# Substitutions in a helical minibinder against a bacterial thioredoxin family protein

The target is a thioredoxin family protein from a Saprospiraceae bacterium, and the site is the surface around its WCIPC motif. The binder is an 87-residue helical miniprotein.

Target sequence: MLFPPFSEVVHRKLPGRFFRLAGFAAFMLLSVAVNASPLHGKQANTDTAKYVLLVFSGSDWCIPCIRLEKTLLSDSAFLQFAETRLDIVRADFPQRKKLPPEQVRSNEALAERYNPEGIFPKLLLLGTDHAVMATLQWKDLDTPEFIDQIRRILNTR

Starting binder sequence: MEELERRLRELAERMIRVIEEVAGDDEETRRMLREIRAAARYESIPEYALNLIQLIVYMKRRKGYEPRFDELLDEYIEIMKEFEKYE

The middle of the target site is largely hydrophobic: W61, C62, I63 and P64, with F93 and the G118 to F120 loop nearby. Around these lie the target's polar and charged residues, including Q95, R96, E108, E112, E117 and K139. The binder meets this surface mainly with helices 3 and 4.

All structures and outcomes here are model predictions, not experimental results. Each step is compared with the parent sequence, meaning the best design up to that point, and substitutions are always in the binder. They come in pairs, so any reason assigned to one of them is an inference.

## Step 1: R61Y+M80R

In simulations of the complex, R61Y+M80R is predicted to bind far less favorably than the parent sequence. Binder R61, on helix 3, lies against target F93 and forms a salt bridge with target E108, while M80, on helix 4, rests on target I63. The variant cannot be placed reliably, so its contacts are unknown. Plausibly, it suffers from removing a charge that has a partner and adding one beside a hydrophobic residue.

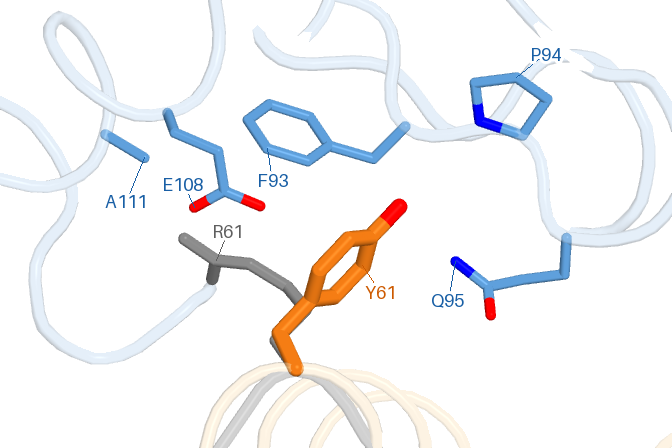
R61Y laid onto the parent's pose, with the old side chain gray, the new one orange, and target F93, P94, Q95, E108 and A111 blue. These views use one predicted model apiece and draw its polar contacts as dashes; some don't hold up in repeat predictions, and the text doesn't count them.

## Step 2: R61M+D74Y

The R61M+D74Y variant's predicted affinity drops sharply. Methionine keeps the contact with target F93 but cannot pair with target E108. On helix 4, tyrosine lies against target R96, where aspartate makes a salt bridge. The binder also shifts, suggesting that packing alone is a poor replacement for these charge pairs.

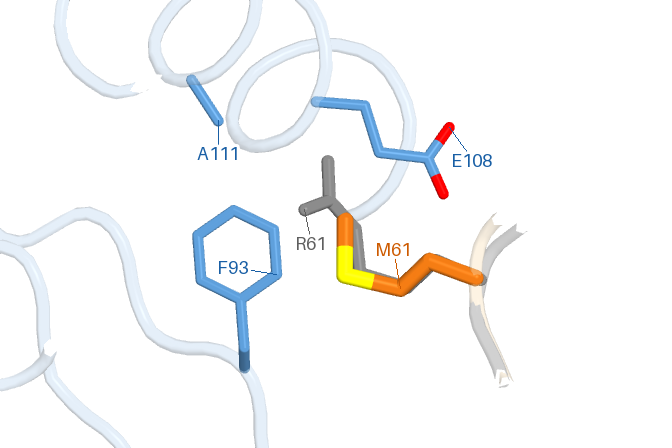
R61M beside target F93, E108 and A111.

## Step 3: R31D+M80L

With R31D+M80L, the modelled hold on the target is much looser. Position 31, on helix 2, makes no lasting target contact with either side chain, and leucine at 80 still meets target I63. However, the binder moves: its L73 leaves target W61, and its E84 leaves target I63 and R67. The contacts do not reveal which substitution causes this.

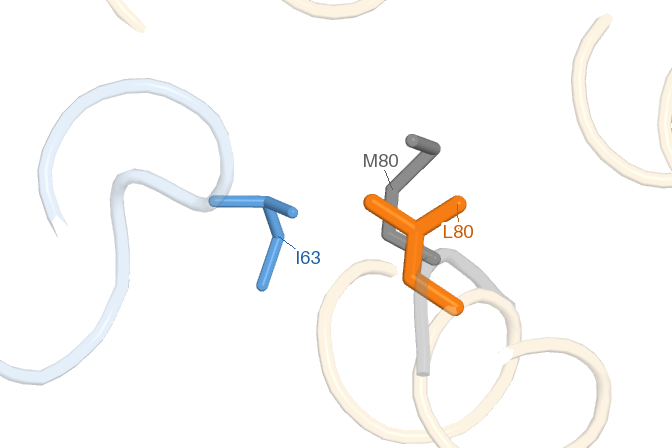
M80L next to target I63.

## Step 4: E47N+D74S

The E47N+D74S variant is expected to bind less favorably than the parent sequence. E47, on helix 3, forms a salt bridge with target K139, which neutral asparagine only grazes. Serine at 74 gives up the pairing with target R96, and the binder shifts. Lost charge complementarity is the likely cost.

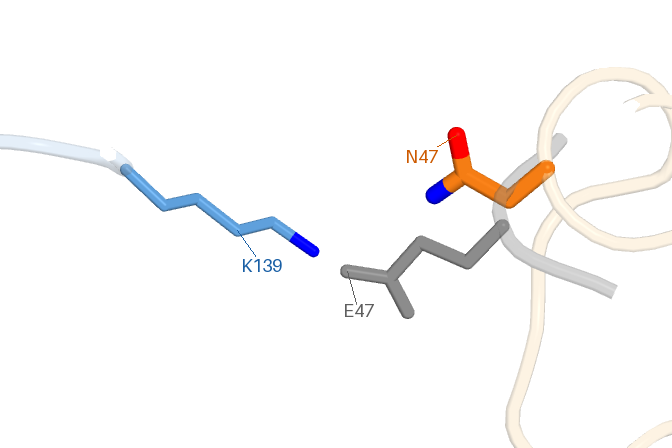
E47N near target K139.

## Step 5: R62L+D74Q

Computed affinity decreases for R62L+D74Q. R62, on helix 3, pairs with target E112, whereas leucine finds no steady partner. Glutamine at 74 hardly reaches target R96, so a polar group seems not to stand in for the acid. The binder repositions, and its E84 loses the salt bridge to target R67.

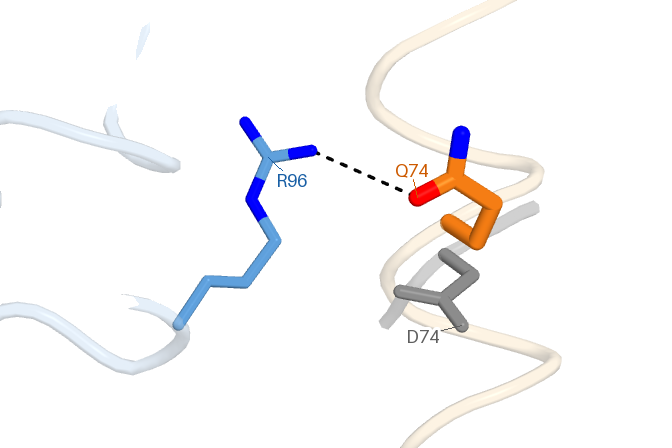
D74Q alongside target R96.

## Step 6: L50W+I77F

L50W+I77F greatly loosens the predicted hold. In the parent, L50 on helix 3 sits against target P64, and I77 on helix 4 against target W61. No dependable arrangement emerges for the variant. The larger aromatic side chains may simply not fit at the center of the interface.

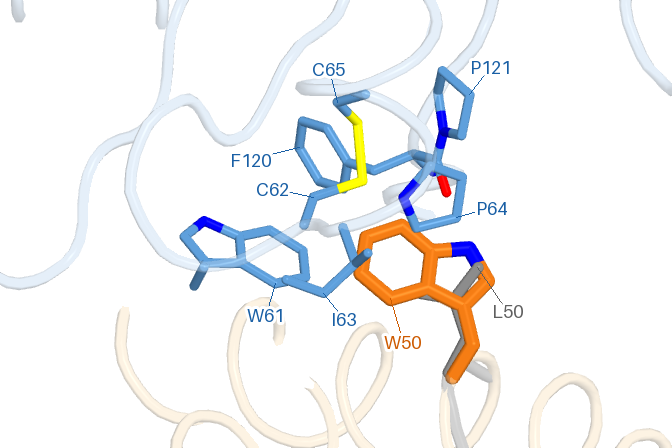
L50W overlaid on the parent's pose, among target W61 to C65, F120 and P121.

## Step 7: L50H+L73V

In simulations, L50H+L73V is predicted to bind more favorably than the parent sequence. Histidine keeps the contact with target P64 and adds a hydrogen bond to the backbone of target F120, which leucine's side chain cannot make. On helix 4, the shorter valine only brushes target W61 and Q95, where L73 packs against both.

The hydrogen bond is the more obvious source of the gain, although neither substitution is tested alone. Both are carried forward as the new parent sequence.

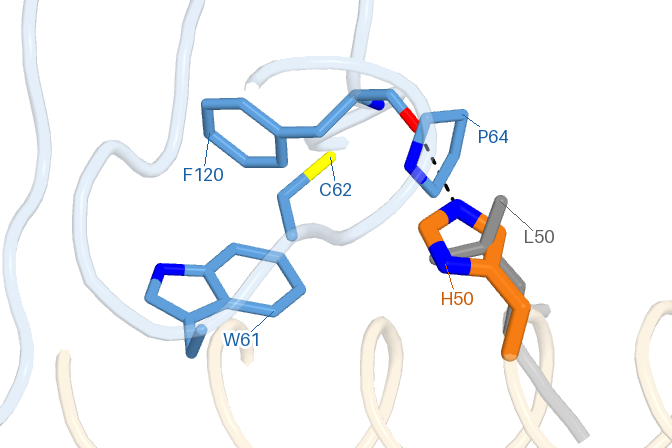
L50H with target W61, C62, P64 and F120.

## Step 8: M32K+F69L

Predicted affinity increases with M32K+F69L. M32, on helix 2, makes only marginal contact with target E117 in the current parent, while lysine forms a salt bridge with it. Position 69, on helix 4, has no steady target contact before or after.

The new charge pair probably outweighs the apparent costs: binder E28 now sits near the like charge of target E117, and binder E87 loses a salt bridge to target R67. Both substitutions join the parent sequence.

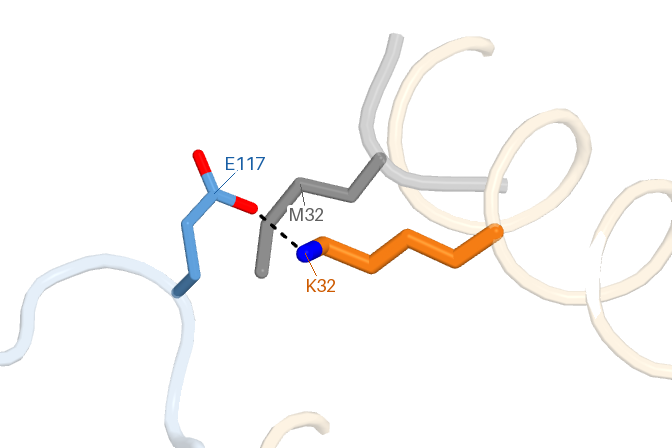
M32K beside target E117.

## Step 9: E28I+P67E

E28I+P67E leaves the modelled hold neither noticeably tighter nor looser. Isoleucine on helix 2 removes the negative charge near target E117 without making a contact itself, and position 67 on helix 4 stays clear of the target. Binder Y86 gains packing on target I63 and I66. The repulsion from E28 may therefore be minor, and the parent sequence stays.

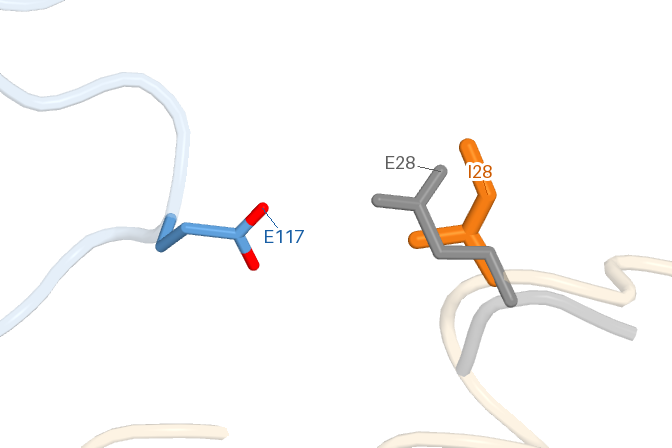
E28I near target E117.

## Step 10: Q54S+F83Y

In the simulated complex, Q54S+F83Y is predicted to bind less favorably than the parent sequence. Q54, on helix 3, lies against target W61, G118 and I119 and hydrogen-bonds to the target's F120 backbone. Serine retains only the W61 contact. Since neither residue at 83, on helix 4, engages the target, the loss of glutamine's reach is the likelier explanation.

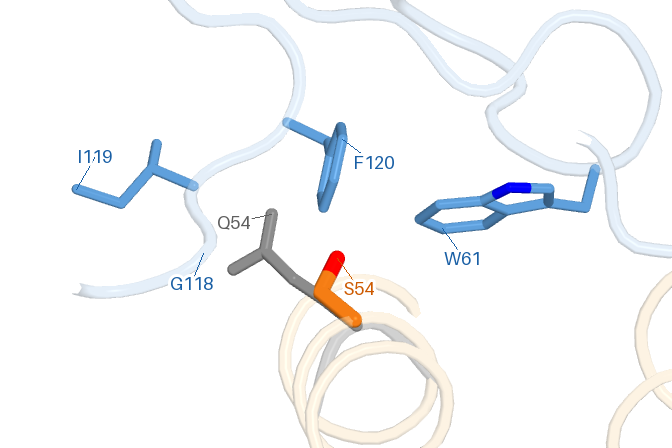
Q54S among target W61, G118, I119 and F120.

## Step 11: K81E+E84A

The K81E+E84A variant's computed affinity is roughly maintained. On helix 4, K81 touches target F6 but lies near the positive target R96. Glutamate trades that arrangement for a salt bridge with R96. Meanwhile, alanine at 84 gives up packing on target F3 and P4. Gains and losses may cancel, and neither substitution is kept.

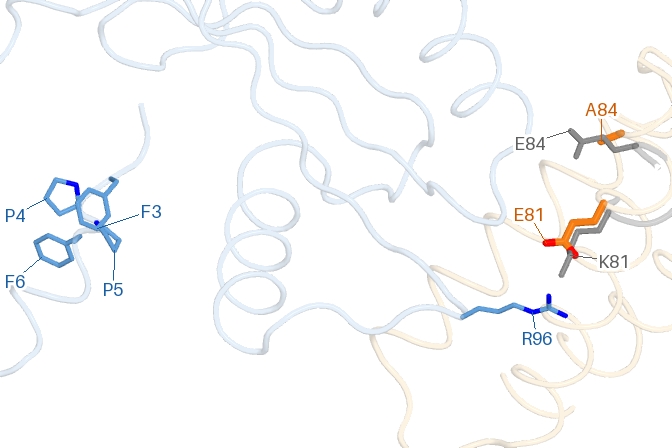
K81E and E84A with target F3, P4, P5, F6 and R96.

## Step 12: Y58A+E87D

With Y58A+E87D, the predicted hold is looser. Y58, on helix 3, leans on target E117, which alanine does not reach. The binder shifts, and its Q54 loses contact with target G118. D87, at the binder's tail, gains a salt bridge with target R67, apparently too little to compensate.

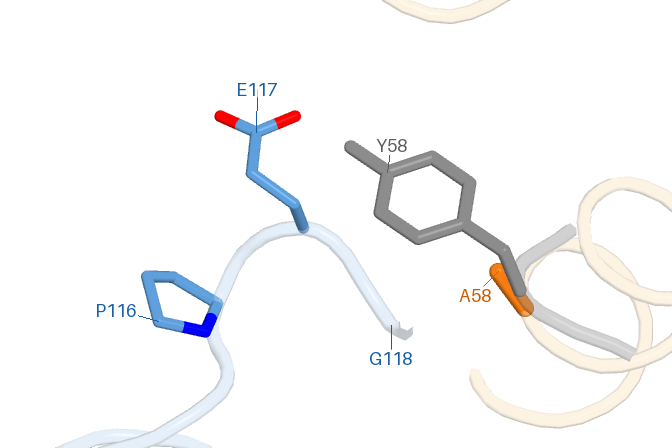
Y58A next to target P116, E117 and G118.

## Step 13: V57W+R61Q

The V57W+R61Q variant is expected to bind far less favorably than the parent sequence. V57, on helix 3, fits against target W61 and Q95. Tryptophan keeps these and also reaches target F93, G118 and F120. Glutamine at 61, however, loses target F93 and scarcely meets target E108, and the binder is displaced. Extra contacts need not mean a better fit: the bulky ring, the missing salt bridge or both could be responsible.

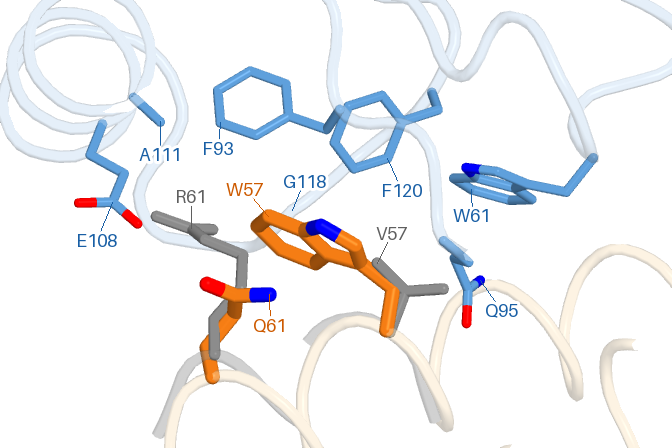
V57W and R61Q amid target W61, F93, Q95, E108, A111, G118 and F120.

## Step 14: I77S+F83W

Predicted affinity falls for I77S+F83W. Binder I77 nestles against target W61 and R96, whereas serine only skims these and target D60. Tryptophan at 83 makes no lasting contact. Binder E78 loses its salt bridge to target R96, while binder E87 gains one to target R67. Removing hydrophobic cover from target W61 is a plausible cause.

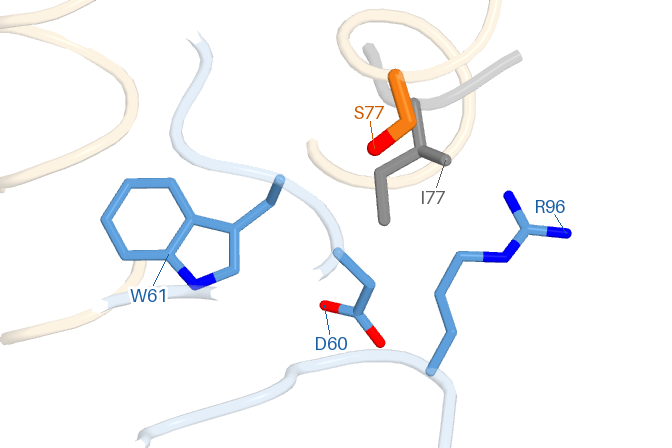
I77S beside target D60, W61 and R96.

## Step 15: V57L+K60R

V57L+K60R makes the modelled hold much looser. Locally, little changes on helix 3: leucine still meets target W61 and Q95, and arginine, like lysine, hydrogen-bonds to that Q95. But the binder shifts. Its H50 gains target W61, while its Q54, Y58 and R61 lose packing on target G118, E117 and F93, respectively. Even modest added bulk may be enough to unseat this helix.

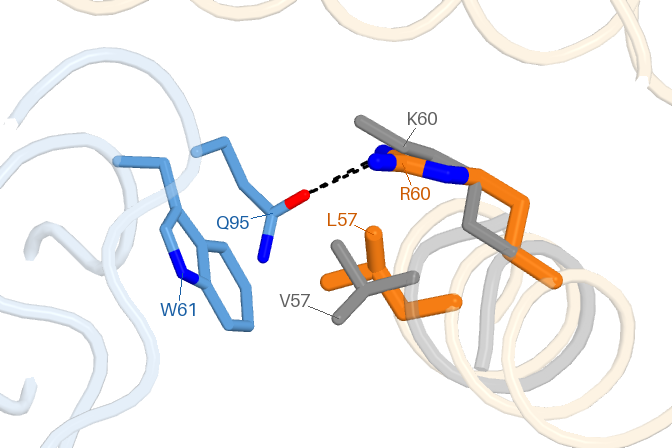
V57L and K60R with target W61 and Q95.

## Step 16: Y58F+M80H

In simulations, Y58F+M80H is predicted to bind about as favorably as the parent sequence. Phenylalanine still rests on target E117, suggesting that the ring matters more than the hydroxyl. Histidine at 80 keeps target I63 but loses methionine's contact with target F3, and binder Y76 now also reaches I63. The parent sequence is retained.

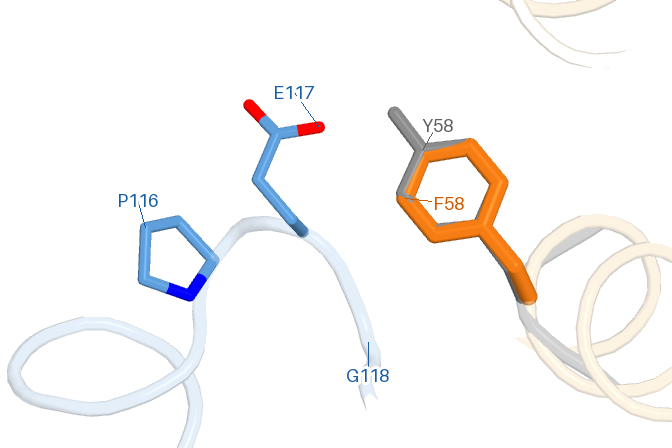
Y58F alongside target P116, E117 and G118.

## Step 17: H50W+V57I

The H50W+V57I variant's predicted affinity decreases steeply. Tryptophan keeps histidine's packing on target C62 and P64 and adds target W61, but loses the hydrogen bond to the target's F120 backbone. Isoleucine at 57 has the same partners as valine. Elsewhere, binder E47 parts from target K139, and binder Q54 from target W61 and G118. Crowding would fit the earlier results with tryptophan at 50 and larger residues at 57.

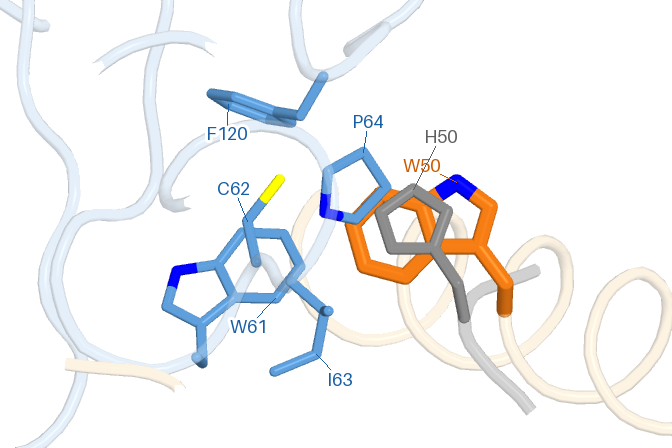
H50W among target W61, C62, I63, P64 and F120.

## The resulting design: M32K+L50H+F69L+L73V

The best design is the one from step 8, which is predicted to bind far more favorably than the starting design and has a confidently modelled interface.

Final binder sequence: MEELERRLRELAERMIRVIEEVAGDDEETRRKLREIRAAARYESIPEYAHNLIQLIVYMKRRKGYEPRLDELVDEYIEIMKEFEKYE

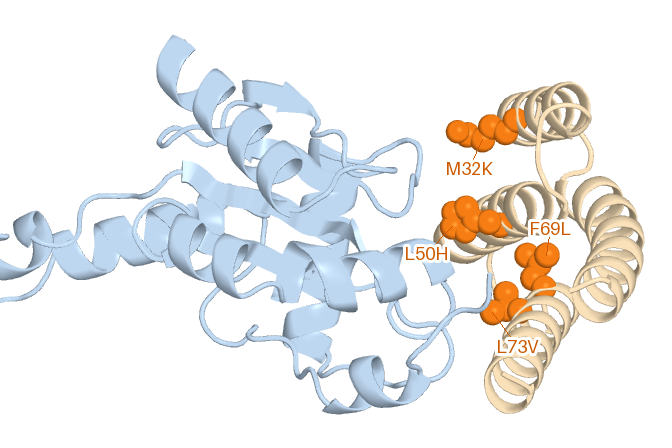
The whole final complex, with the target pale blue, the binder pale orange, and side chains that differ from the start as orange spheres.

## What this target wants from a binder

The predictions favor a close fit around target W61, supplied by binder I53, Q54, V57 and I77. Within this patch, they favor polar side chains that reach the target's F120 backbone: histidine at binder position 50 and glutamine at 54. Position 57 appears to need something as compact as valine, 77 an aliphatic residue such as isoleucine, and 58 an aromatic ring. At 80, methionine or histidine can cover target I63.

Around that center, the models favor complementary charges: binder K32 with target E117, E47 with target K139, R61 with target E108, and D74 and E78 with target R96. Arginine seems to suit position 61 because it also packs against target F93. Binder K60 adds a hydrogen bond to target Q95, while binder positions 28, 67, 81 and 84 look more tolerant, at least in the pairs tried.

The predictions argue against tryptophan at 50, anything larger at 57, short side chains at 54, 58 or 77, and neutral replacements at 47, 61 or 74. They also make it worth checking the whole interface after even a conservative substitution, since every variant here that shifts the binder on the target is predicted to bind less well.